# A minibinder around a surface isoleucine on a NifU-type domain

## The site and the starting design

The most distinctive feature of this site is an isoleucine at the start of a target helix, a greasy side chain with charged residues close by. The target is a NifU N-terminal domain-containing protein from Candidatus Paceibacterota, and domains of this family serve as scaffolds on which iron-sulfur clusters are assembled. The binder is a minibinder of 67 residues built from three helices.

Target sequence: MDDLYHEELLEAARNPHNKGQLPDADLSSPPATNSCGDSCHIFLKLSDDKRSISTLSWEGTGCVISTASLSLLSDHIRGKKVIEVLAWDEQTLLGWLGIESFSTARKKCLLLGLNTVQKLLAKT

Starting design: SPAQDFIDQVETVLRALPKRPMSEGRKREFRRRLNRLIRITRRLGRPSKRELDALYDEFFALARQIF

Folding the sequences together gives this model.
């Protein structure tokens, strides 16, 4: 019954949250890609003290996994401390999905959005 | 509390530090500096806005080196 254990991933991909540009973003990435051909463009709005993330918005194309990952990331990141987000990793994202592990190729799809956000936050 | 929120964030970095790609000597140095920030914050108890801003400035400078 693989459909049951992937349902959160499929729902996030079918109805992606927070997709779109954010013209008044505090930080924005150049388009980021991975070897799988996925792409994303990340827009972040920070809190007034710049210690928390107010909103993540994104654009992109890609596989089901990268789309679902960006959608879930955009929901989970709201209100989170910048430092906490910098410490997130693959296990954090897999935990949101209820999945123990992915193949190496699927990990690249999973991590594109998170790695892009972390690069933006680390430059501040 | 603002002091506890600061301490919680420093502890988050301390938990992430073992996995960072750097020498064990650099990890020990960062751990020492991060623990010092916790000690200062606890000694202040209820730091003023100016004191808390200074703590955050030093903390983010360390975080940029770690991440």
């Amino acid at each position: 019954m693989d459909d049951l254990y992937h349902e959160e991933l499929l729902e996030a991909a079918r109805n992606p949250h927070n997709k779109g540009q954010l013209p008044d973003a505090d930080l924005s990435s150049p388009p980021a890609t991975n070897s799988c051909g996925d792409s994303c463009h990340i827009f972040l709005k920070l809190s007034d003290d710049k210690r928390s993330i107010s909103t993540l918005s994104w654009e992109g194309t890609g596989c089901v996994i990268s789309t679902a990952s960006l959608s879930l990331l955009s929901d989970h990141i709201r209100g989170k401390k910048v430092i906490e987000v910098l410490a997130w990793d693959e296990q954090t994202l897999l935990g949101w999905l209820g999945i123990e592990s992915f193949s190496t190729a699927r990990k690249k799809c999973l991590l594109l959005g998170l790695n892009t956000v972390q690069k933006l936050l680390a430059k501040t | 509390s603002p002091a506890q929120d600061f301490i919680d964030q420093v502890e988050t970095v301390l938990r992430a530090l073992p996995k960072r790609p750097m020498s064990e000597g650099r990890k020990r140095e960062f751990r020492r500096r991060l623990n010092r920030l916790i000690r200062i914050t606890r000694r202040l108890g209820r730091p003023s806005k100016r004191e808390l801003d200074a703590l955050y400035d030093e903390f983010f400078a360390l975080a940029r080196q770690i991440f």

The isoleucine is I83 of the target. Just before it lies K81, and R51 sits on a nearby loop; further along the helix come L86 and A87, then D89 on a loop. A122, K123 and T124 form another edge of the site. A binder here has to cover a hydrophobic centre and satisfy a charged rim.

The starting design does this with two helices. From helix 1, T12 and V13 rest against I83, Q9 lies against K81, and K19 forms a salt bridge with D89. From helix 3, F59 and F60 both reach I83, F60 also touches R51, Y56 covers R51, and D53 pairs with R51 in a second salt bridge. F67, at the binder's C-terminal end, covers L86 and A87.

All structures and all outcomes below are computed, each effect being read from how a structure prediction model rates the interface, and none is measured. Each design is compared with the template, the best design so far.

## Helix 1 over I83 and the edge near T124

The first design carries the swap V13->W. V13 sits on helix 1 of the binder, where its small branched side chain packs against the target's I83. The tryptophan design scores far below the template in silico, so valine stays. The model no longer settles on a placement for the binder, and no new contacts can be read. Tryptophan is much larger than valine, and probably there is too little room for it between helix 1 and I83.

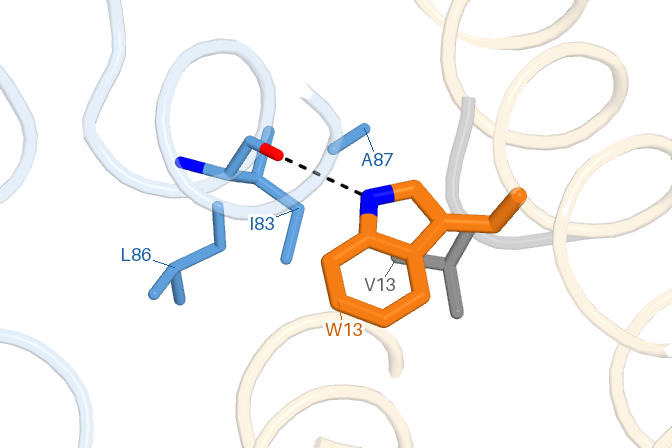
Close-up of V13->W, with the old side chain in gray, the new one in orange and the target's I83, L86 and A87 in blue. The close-ups each come from a single predicted structure, whose polar contacts are dashed; the discussion ignores those that don't recur across predictions.

The next design changes R64->Y on helix 3 of the binder. In the template, R64 is at the margin, making only light contact with the target's A122 and T124. By the model, the tyrosine design is much less likely to bind, and the template is unchanged. Its predicted pose is too uncertain to show what Y64 touches. A bulky ring in place of a long, flexible, charged chain may suit this edge poorly.

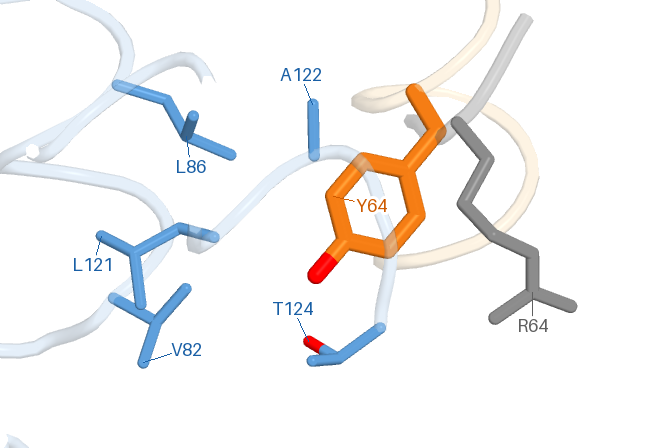
Close-up of R64->Y, with the target's V82, L86, L121, A122 and T124.

Two swaps come together in the following design, V13->Q on helix 1 and F59->Y on helix 3. Both old residues pack on I83, and both new ones bring a polar group to that contact. Predicted affinity is far lower than the template's, and neither swap is kept. The model gives no dependable arrangement of the two chains. Added polarity against an isoleucine is a plausible cause, but the pair cannot say which swap matters more.

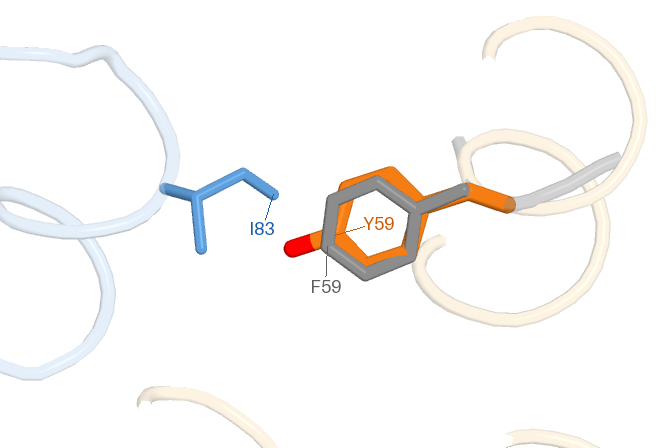
Close-up of F59->Y, laid onto the earlier design's pose, with the target's I83.

## The K81 side and the L86–A87 patch

The next design combines Q9->D on helix 1 with F67->L at the C-terminal end. Q9 lies against the target's K81, while F67 covers L86 and A87. An acid would now face a lysine, and a smaller greasy residue would face the hydrophobic patch. The design underperforms the template in silico, by a plain margin, and both positions revert. No reliable contacts are predicted for D9 or L67, so the opposite charges bring no visible benefit. The blame cannot be divided between the two swaps here.

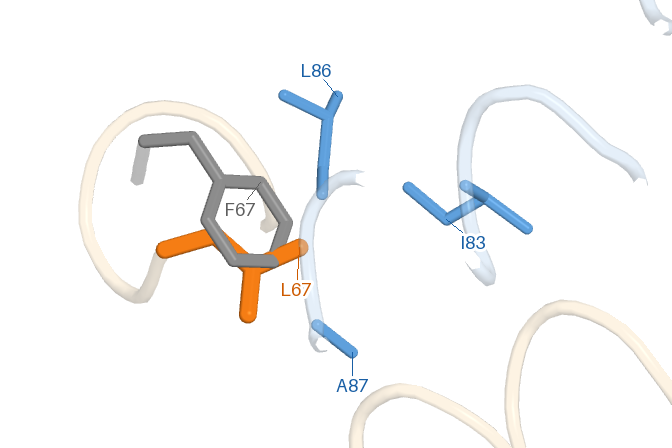
Close-up of F67->L, with the target's I83, L86 and A87.

Q9 changes alone in the design that follows, as Q9->M. Methionine is about as long as glutamine but lacks its polar amide, and the neighbour in question is still K81. The model puts this design far below the template, which keeps Q9. The binder's position becomes uncertain, leaving no contact to inspect. The likely reason is that a greasy side chain is a poorer partner for a charged lysine than a polar one.

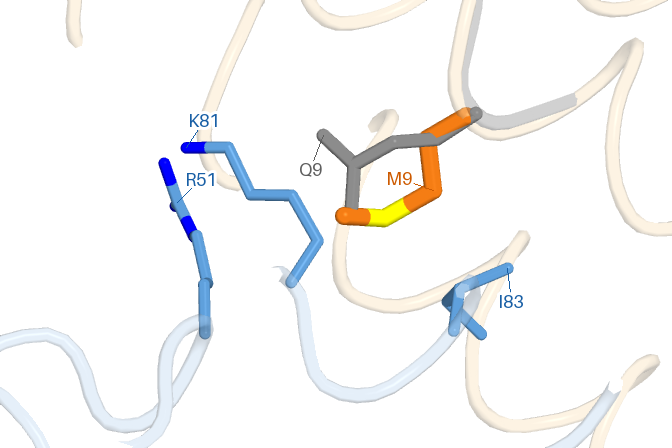
Close-up of Q9->M, laid onto the earlier design's pose, with the target's R51, K81 and I83.

Another pair follows, A16->D on helix 1 and F59->Q on helix 3. A16 only grazes the target's A87, whereas F59 packs on I83. Both swaps replace a nonpolar side chain with a polar or charged one. This design is much less likely to bind, by the model, and the template stands. The prediction offers no trustworthy pose for either new residue. Polar groups set against A87 and I83 would be expected to cost something, though the share of each swap is unknown.

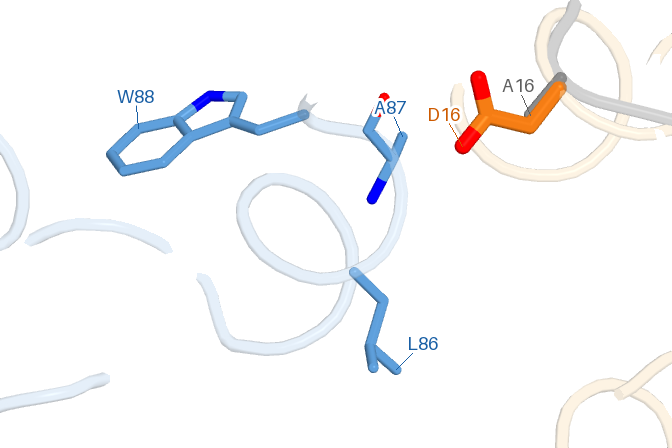
Close-up of A16->D, laid onto the earlier design's pose, with the target's L86, A87 and W88.

## Position 13 again, and the face of helix 2

Position 13 returns with V13->A. The valine packs on the target's I83, and alanine keeps the nonpolar character while giving up most of the bulk. This design outperforms the template in silico, and A13 is carried forward. The new residue makes only slight contact with I83, so the gain does not come from a stronger touch at this position. A smaller side chain may let helix 1 sit more comfortably over the isoleucine, which agrees with the poor result for tryptophan.

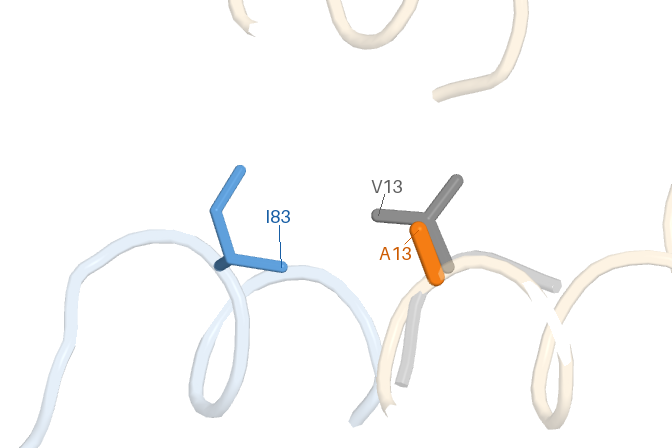
Close-up of V13->A, with the target's I83.

The next design has a single swap on helix 2, F30->L. F30 has no steady contact with the target, so the change is from one greasy residue to a smaller one away from the interface. Predicted affinity is about the same, and the template keeps F30. L30 has no steady target contact either, which fits the lack of effect.

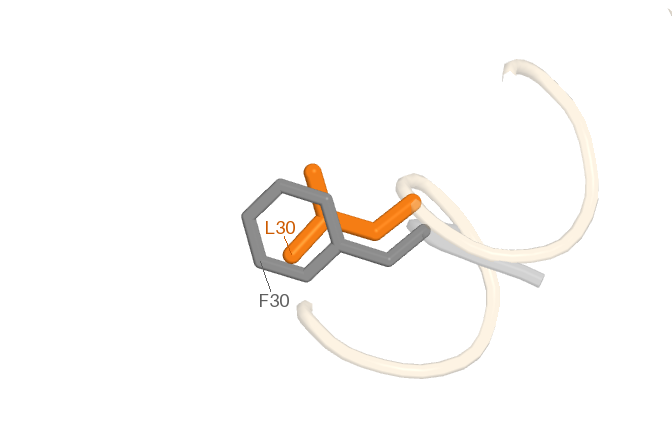
Close-up of F30->L, with no target residue close enough to be drawn.

## Helix 3 against I83

Two phenylalanines change in the next design, F60->Y on helix 3 and F67->E at the C-terminal end. In the current template F60 packs on I83, and F67 lies over L86 and A87. The first swap keeps the ring and adds a hydroxyl; the second puts a negative charge on a hydrophobic patch. The design scores far below the template, and both phenylalanines remain. Its interface is not predicted with any confidence. A charge against L86 and A87 is an obvious suspect, but the part played by Y60 cannot be separated from it.

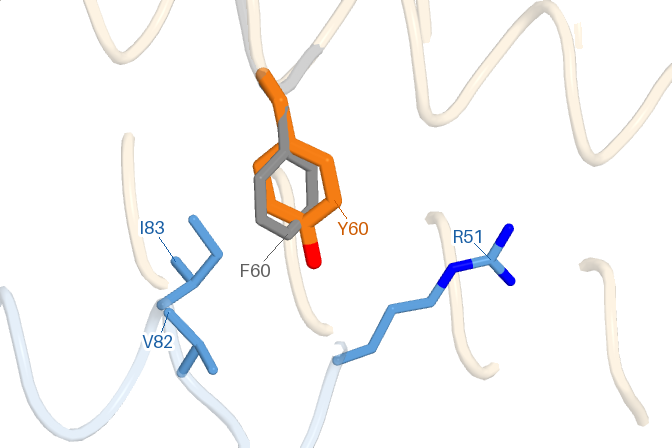
Close-up of F60->Y, laid onto the earlier design's pose, with the target's R51, V82 and I83.

The design after that joins F59->V and A63->T, two positions one turn apart on helix 3. F59 packs on I83, and A63 merely brushes it. One side chain shrinks while the other grows slightly. By the model this design is more likely to bind than the template, and both swaps are carried forward. V59 still packs on I83, T63 now does so too, and elsewhere Q9 gains I83 while R64 gains T124. Less bulk at position 59 may allow this closer fit, but the two swaps arrive together and neither can claim the improvement.

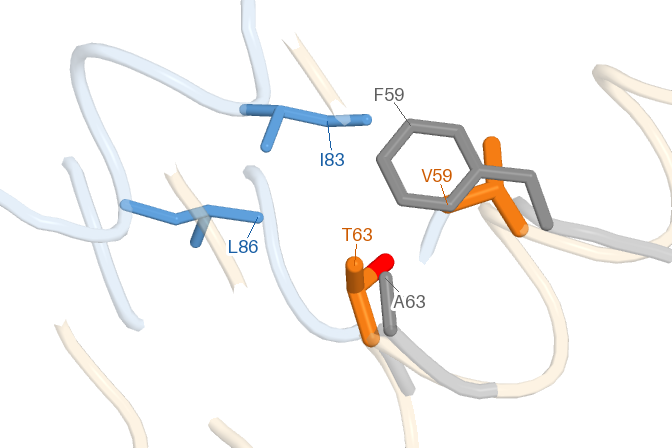
Close-up of F59->V and A63->T, with the target's I83 and L86.

Position 59 is tested again as V59->L. The valine packs on I83, and leucine is equally greasy but one carbon larger. The leucine design underperforms the new template in silico, so V59 stays. L59 keeps its contact with I83, yet Q9 loses the one it had gained there. The extra bulk probably disturbs the shared packing around the isoleucine.

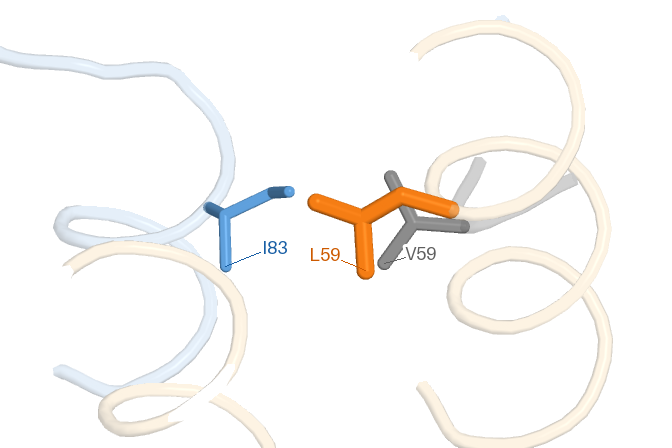
Close-up of V59->L, with the target's I83.

Next comes T63->K, one turn further along the same helix. T63 packs on I83 with a short side chain, and the swap substitutes a long, positively charged one. Predicted affinity falls far below that of the template, which keeps T63. The model cannot place the lysine design securely, so its contacts remain unknown. A charged chain is likely a poor neighbour for I83.

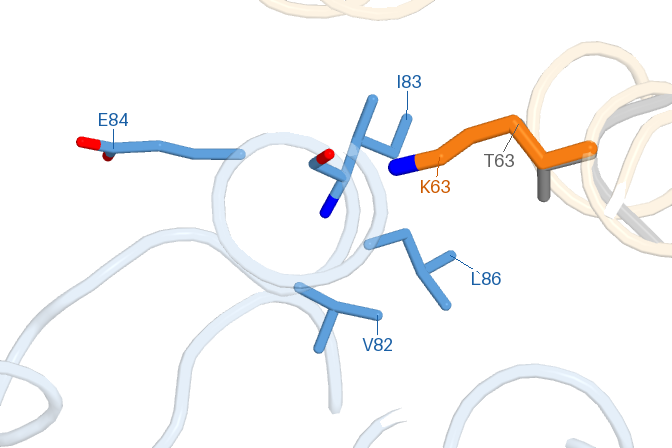
Close-up of T63->K, laid onto the earlier design's pose, with the target's V82, I83, E84 and L86.

## Q9 between K81 and I83

Q9 now touches two target residues, K81 and I83, and the next design makes the swap Q9->E. Glutamate has nearly the same size and shape as glutamine but carries a negative charge, which could in principle attract the lysine. The design is nevertheless much less likely to bind, by the model, and Q9 is retained. E9 still packs on K81 but no longer on I83. A neutral polar side chain may serve both neighbours, where a charged one sits badly beside the isoleucine.

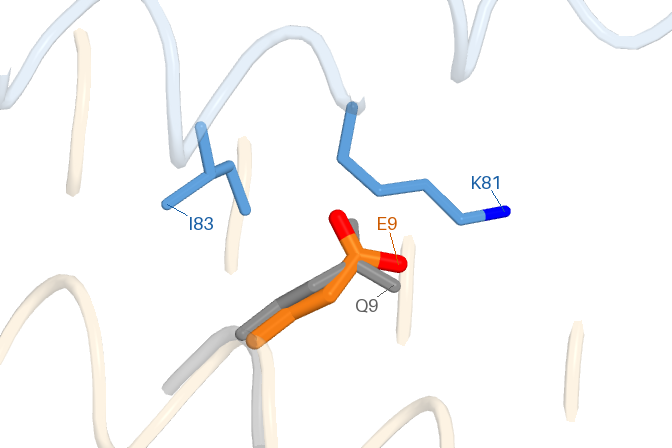
Close-up of Q9->E, with the target's K81 and I83.

## Helix 3 and the C-terminal phenylalanine

The following design pairs F30->L, away from the target, with T63->A, which restores the original alanine where T63 packs on I83. It scores about level with the template, and neither swap is adopted. A63 makes light contact with I83 and L86, and A16 no longer packs on A87. The threonine's firmer contact therefore seems to add little. This hints that F59->V carried much of the earlier gain, though the accompanying F30->L leaves some doubt.

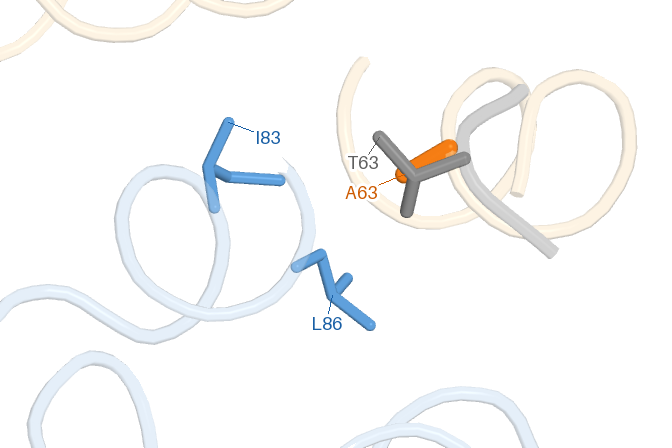
Close-up of T63->A, with the target's I83 and L86.

L52->F and F60->L come next, both on helix 3. L52 barely reaches the target's R51, while F60 packs on R51, V82 and I83. One position gains a ring and the other loses one. In silico, the design falls far short of the template, which is left as it was. The predicted complex is too unsettled to yield contacts. Losing the ring at position 60 could explain the result, but the pair alone does not show it.

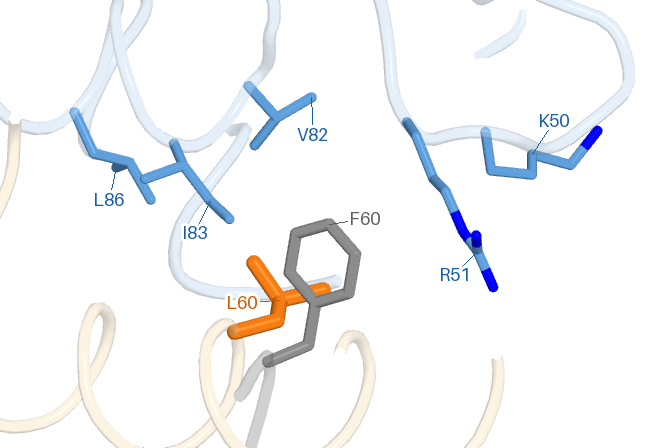
Close-up of F60->L, with the target's K50, R51, V82, I83 and L86.

At the C-terminal end, the next design has F67->L as its only swap. F67 covers L86 and A87, and leucine is also greasy but smaller and without a ring. Predicted affinity is far lower, and the phenylalanine stays. L67 still packs on both target residues, while A16 loses A87. That loss also accompanies the T63->A design, which holds level, so it is not a sufficient explanation. The contacts leave the size of the drop largely unexplained, although the smaller side chain probably covers the patch less fully.

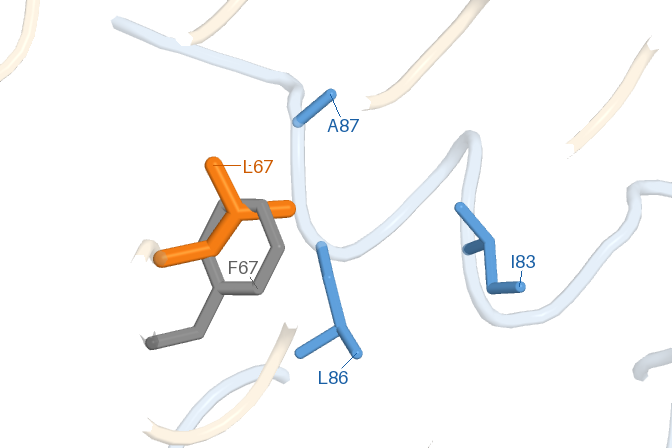
Close-up of F67->L, with the target's I83, L86 and A87.

F60->L then appears without a companion. F60 spans R51, V82 and I83 of the target, and the leucine would have to cover the same ground with less surface. The design scores far below the template, and F60 remains. L60 keeps I83 but loses both R51 and V82. The broad aromatic ring likely matters here because it reaches the charged and greasy neighbours together. This swap is damaging by itself, so the role of F52 in the earlier pair stays open.

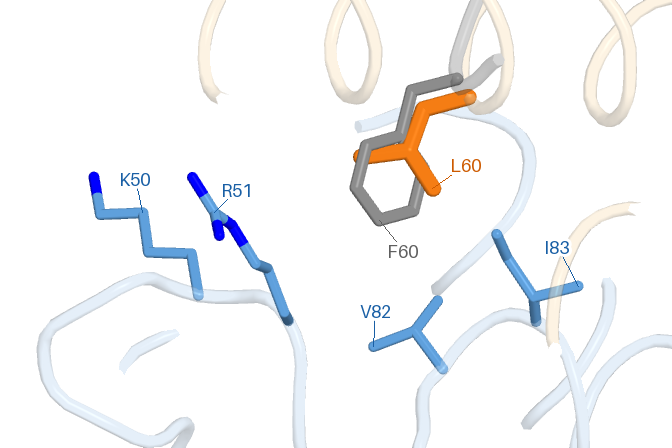
Close-up of F60->L, with the target's K50, R51, V82 and I83.

Another design combines R64->K on helix 3 with F67->V at the C-terminal end. The side chain of R64 hydrogen-bonds to the backbone of T124 and packs on that residue, and F67 covers L86 and A87. Lysine preserves the positive charge; valine is much smaller than phenylalanine. By the model the design is much less likely to bind, and both old residues stay. No firm pose emerges. The loss of the ring at position 67 may be enough to account for this, as it is harmful alone with leucine, so the effect of K64 remains unknown.

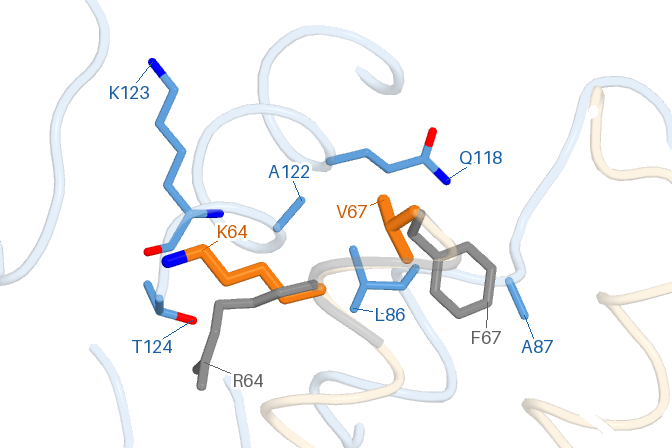
Close-up of R64->K and F67->V, laid onto the earlier design's pose, with the target's L86, A87, Q118, A122, K123 and T124.

## The assembled interface

The best design overall carries V13->A, F59->V and A63->T, and its predicted affinity is far higher than that of the starting design.

Final design: SPAQDFIDQVETALRALPKRPMSEGRKREFRRRLNRLIRITRRLGRPSKRELDALYDEVFALTRQIF

In its confidently predicted interface, Q9, T12, V59, F60 and T63 surround the target's I83. Q9 also holds K81, F60 extends to R51 and V82, and A16 and F67 cover A87, with F67 reaching L86 as well. The salt bridges K19–D89 and D53–R51 persist, Y56 still packs on R51, and R64 anchors the edge at T124.

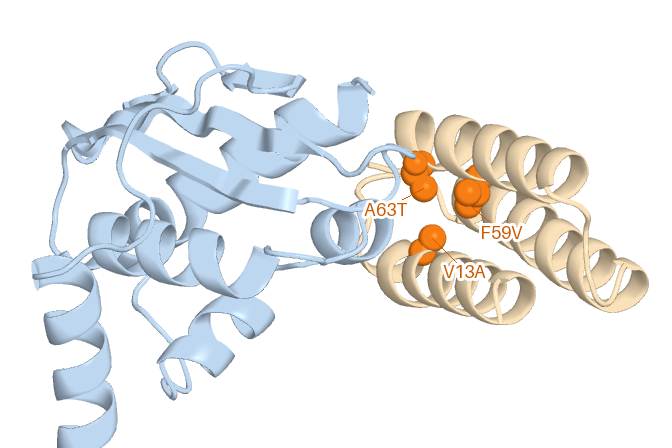
The whole final complex, with the target in pale blue, the binder in pale orange and the side chains that differ from the start as orange spheres.

## What this target wants from a binder

The predictions favor a close, nonpolar fit around I83, made with side chains of moderate size. Position 13 favors alanine over valine and rejects tryptophan. Position 59 favors valine over leucine, and valine also appears to suit it better than phenylalanine, with the reservation that A63->T came along. Position 63 tolerates alanine or threonine about equally, but not lysine.

Small is not best everywhere. Positions 60 and 67 favor phenylalanine: leucine alone is strongly unfavorable at either, F60 because it seems to bridge I83, V82 and R51, and F67 over L86 and A87 for reasons the contacts only partly show. Tyrosine at 60, and glutamate or valine at 67, appear only in failing pairs, so their separate costs are unknown.

Position 9 favors a neutral polar side chain. Glutamine suits both K81 and I83, while methionine lacks the polarity and glutamate brings a charge that the model penalizes despite the nearby lysine. An opposite charge on the target is therefore not reason enough to place an acid. At position 64 arginine is favored over tyrosine, and lysine has not been tested alone.

The residues at the charged rim, K19, D53 and Y56, are never varied, so keeping them is prudent rather than proven. What the predictions advise against is bulk at position 13, charge beside I83, and any trimming of the two phenylalanines that cover the rest of the site.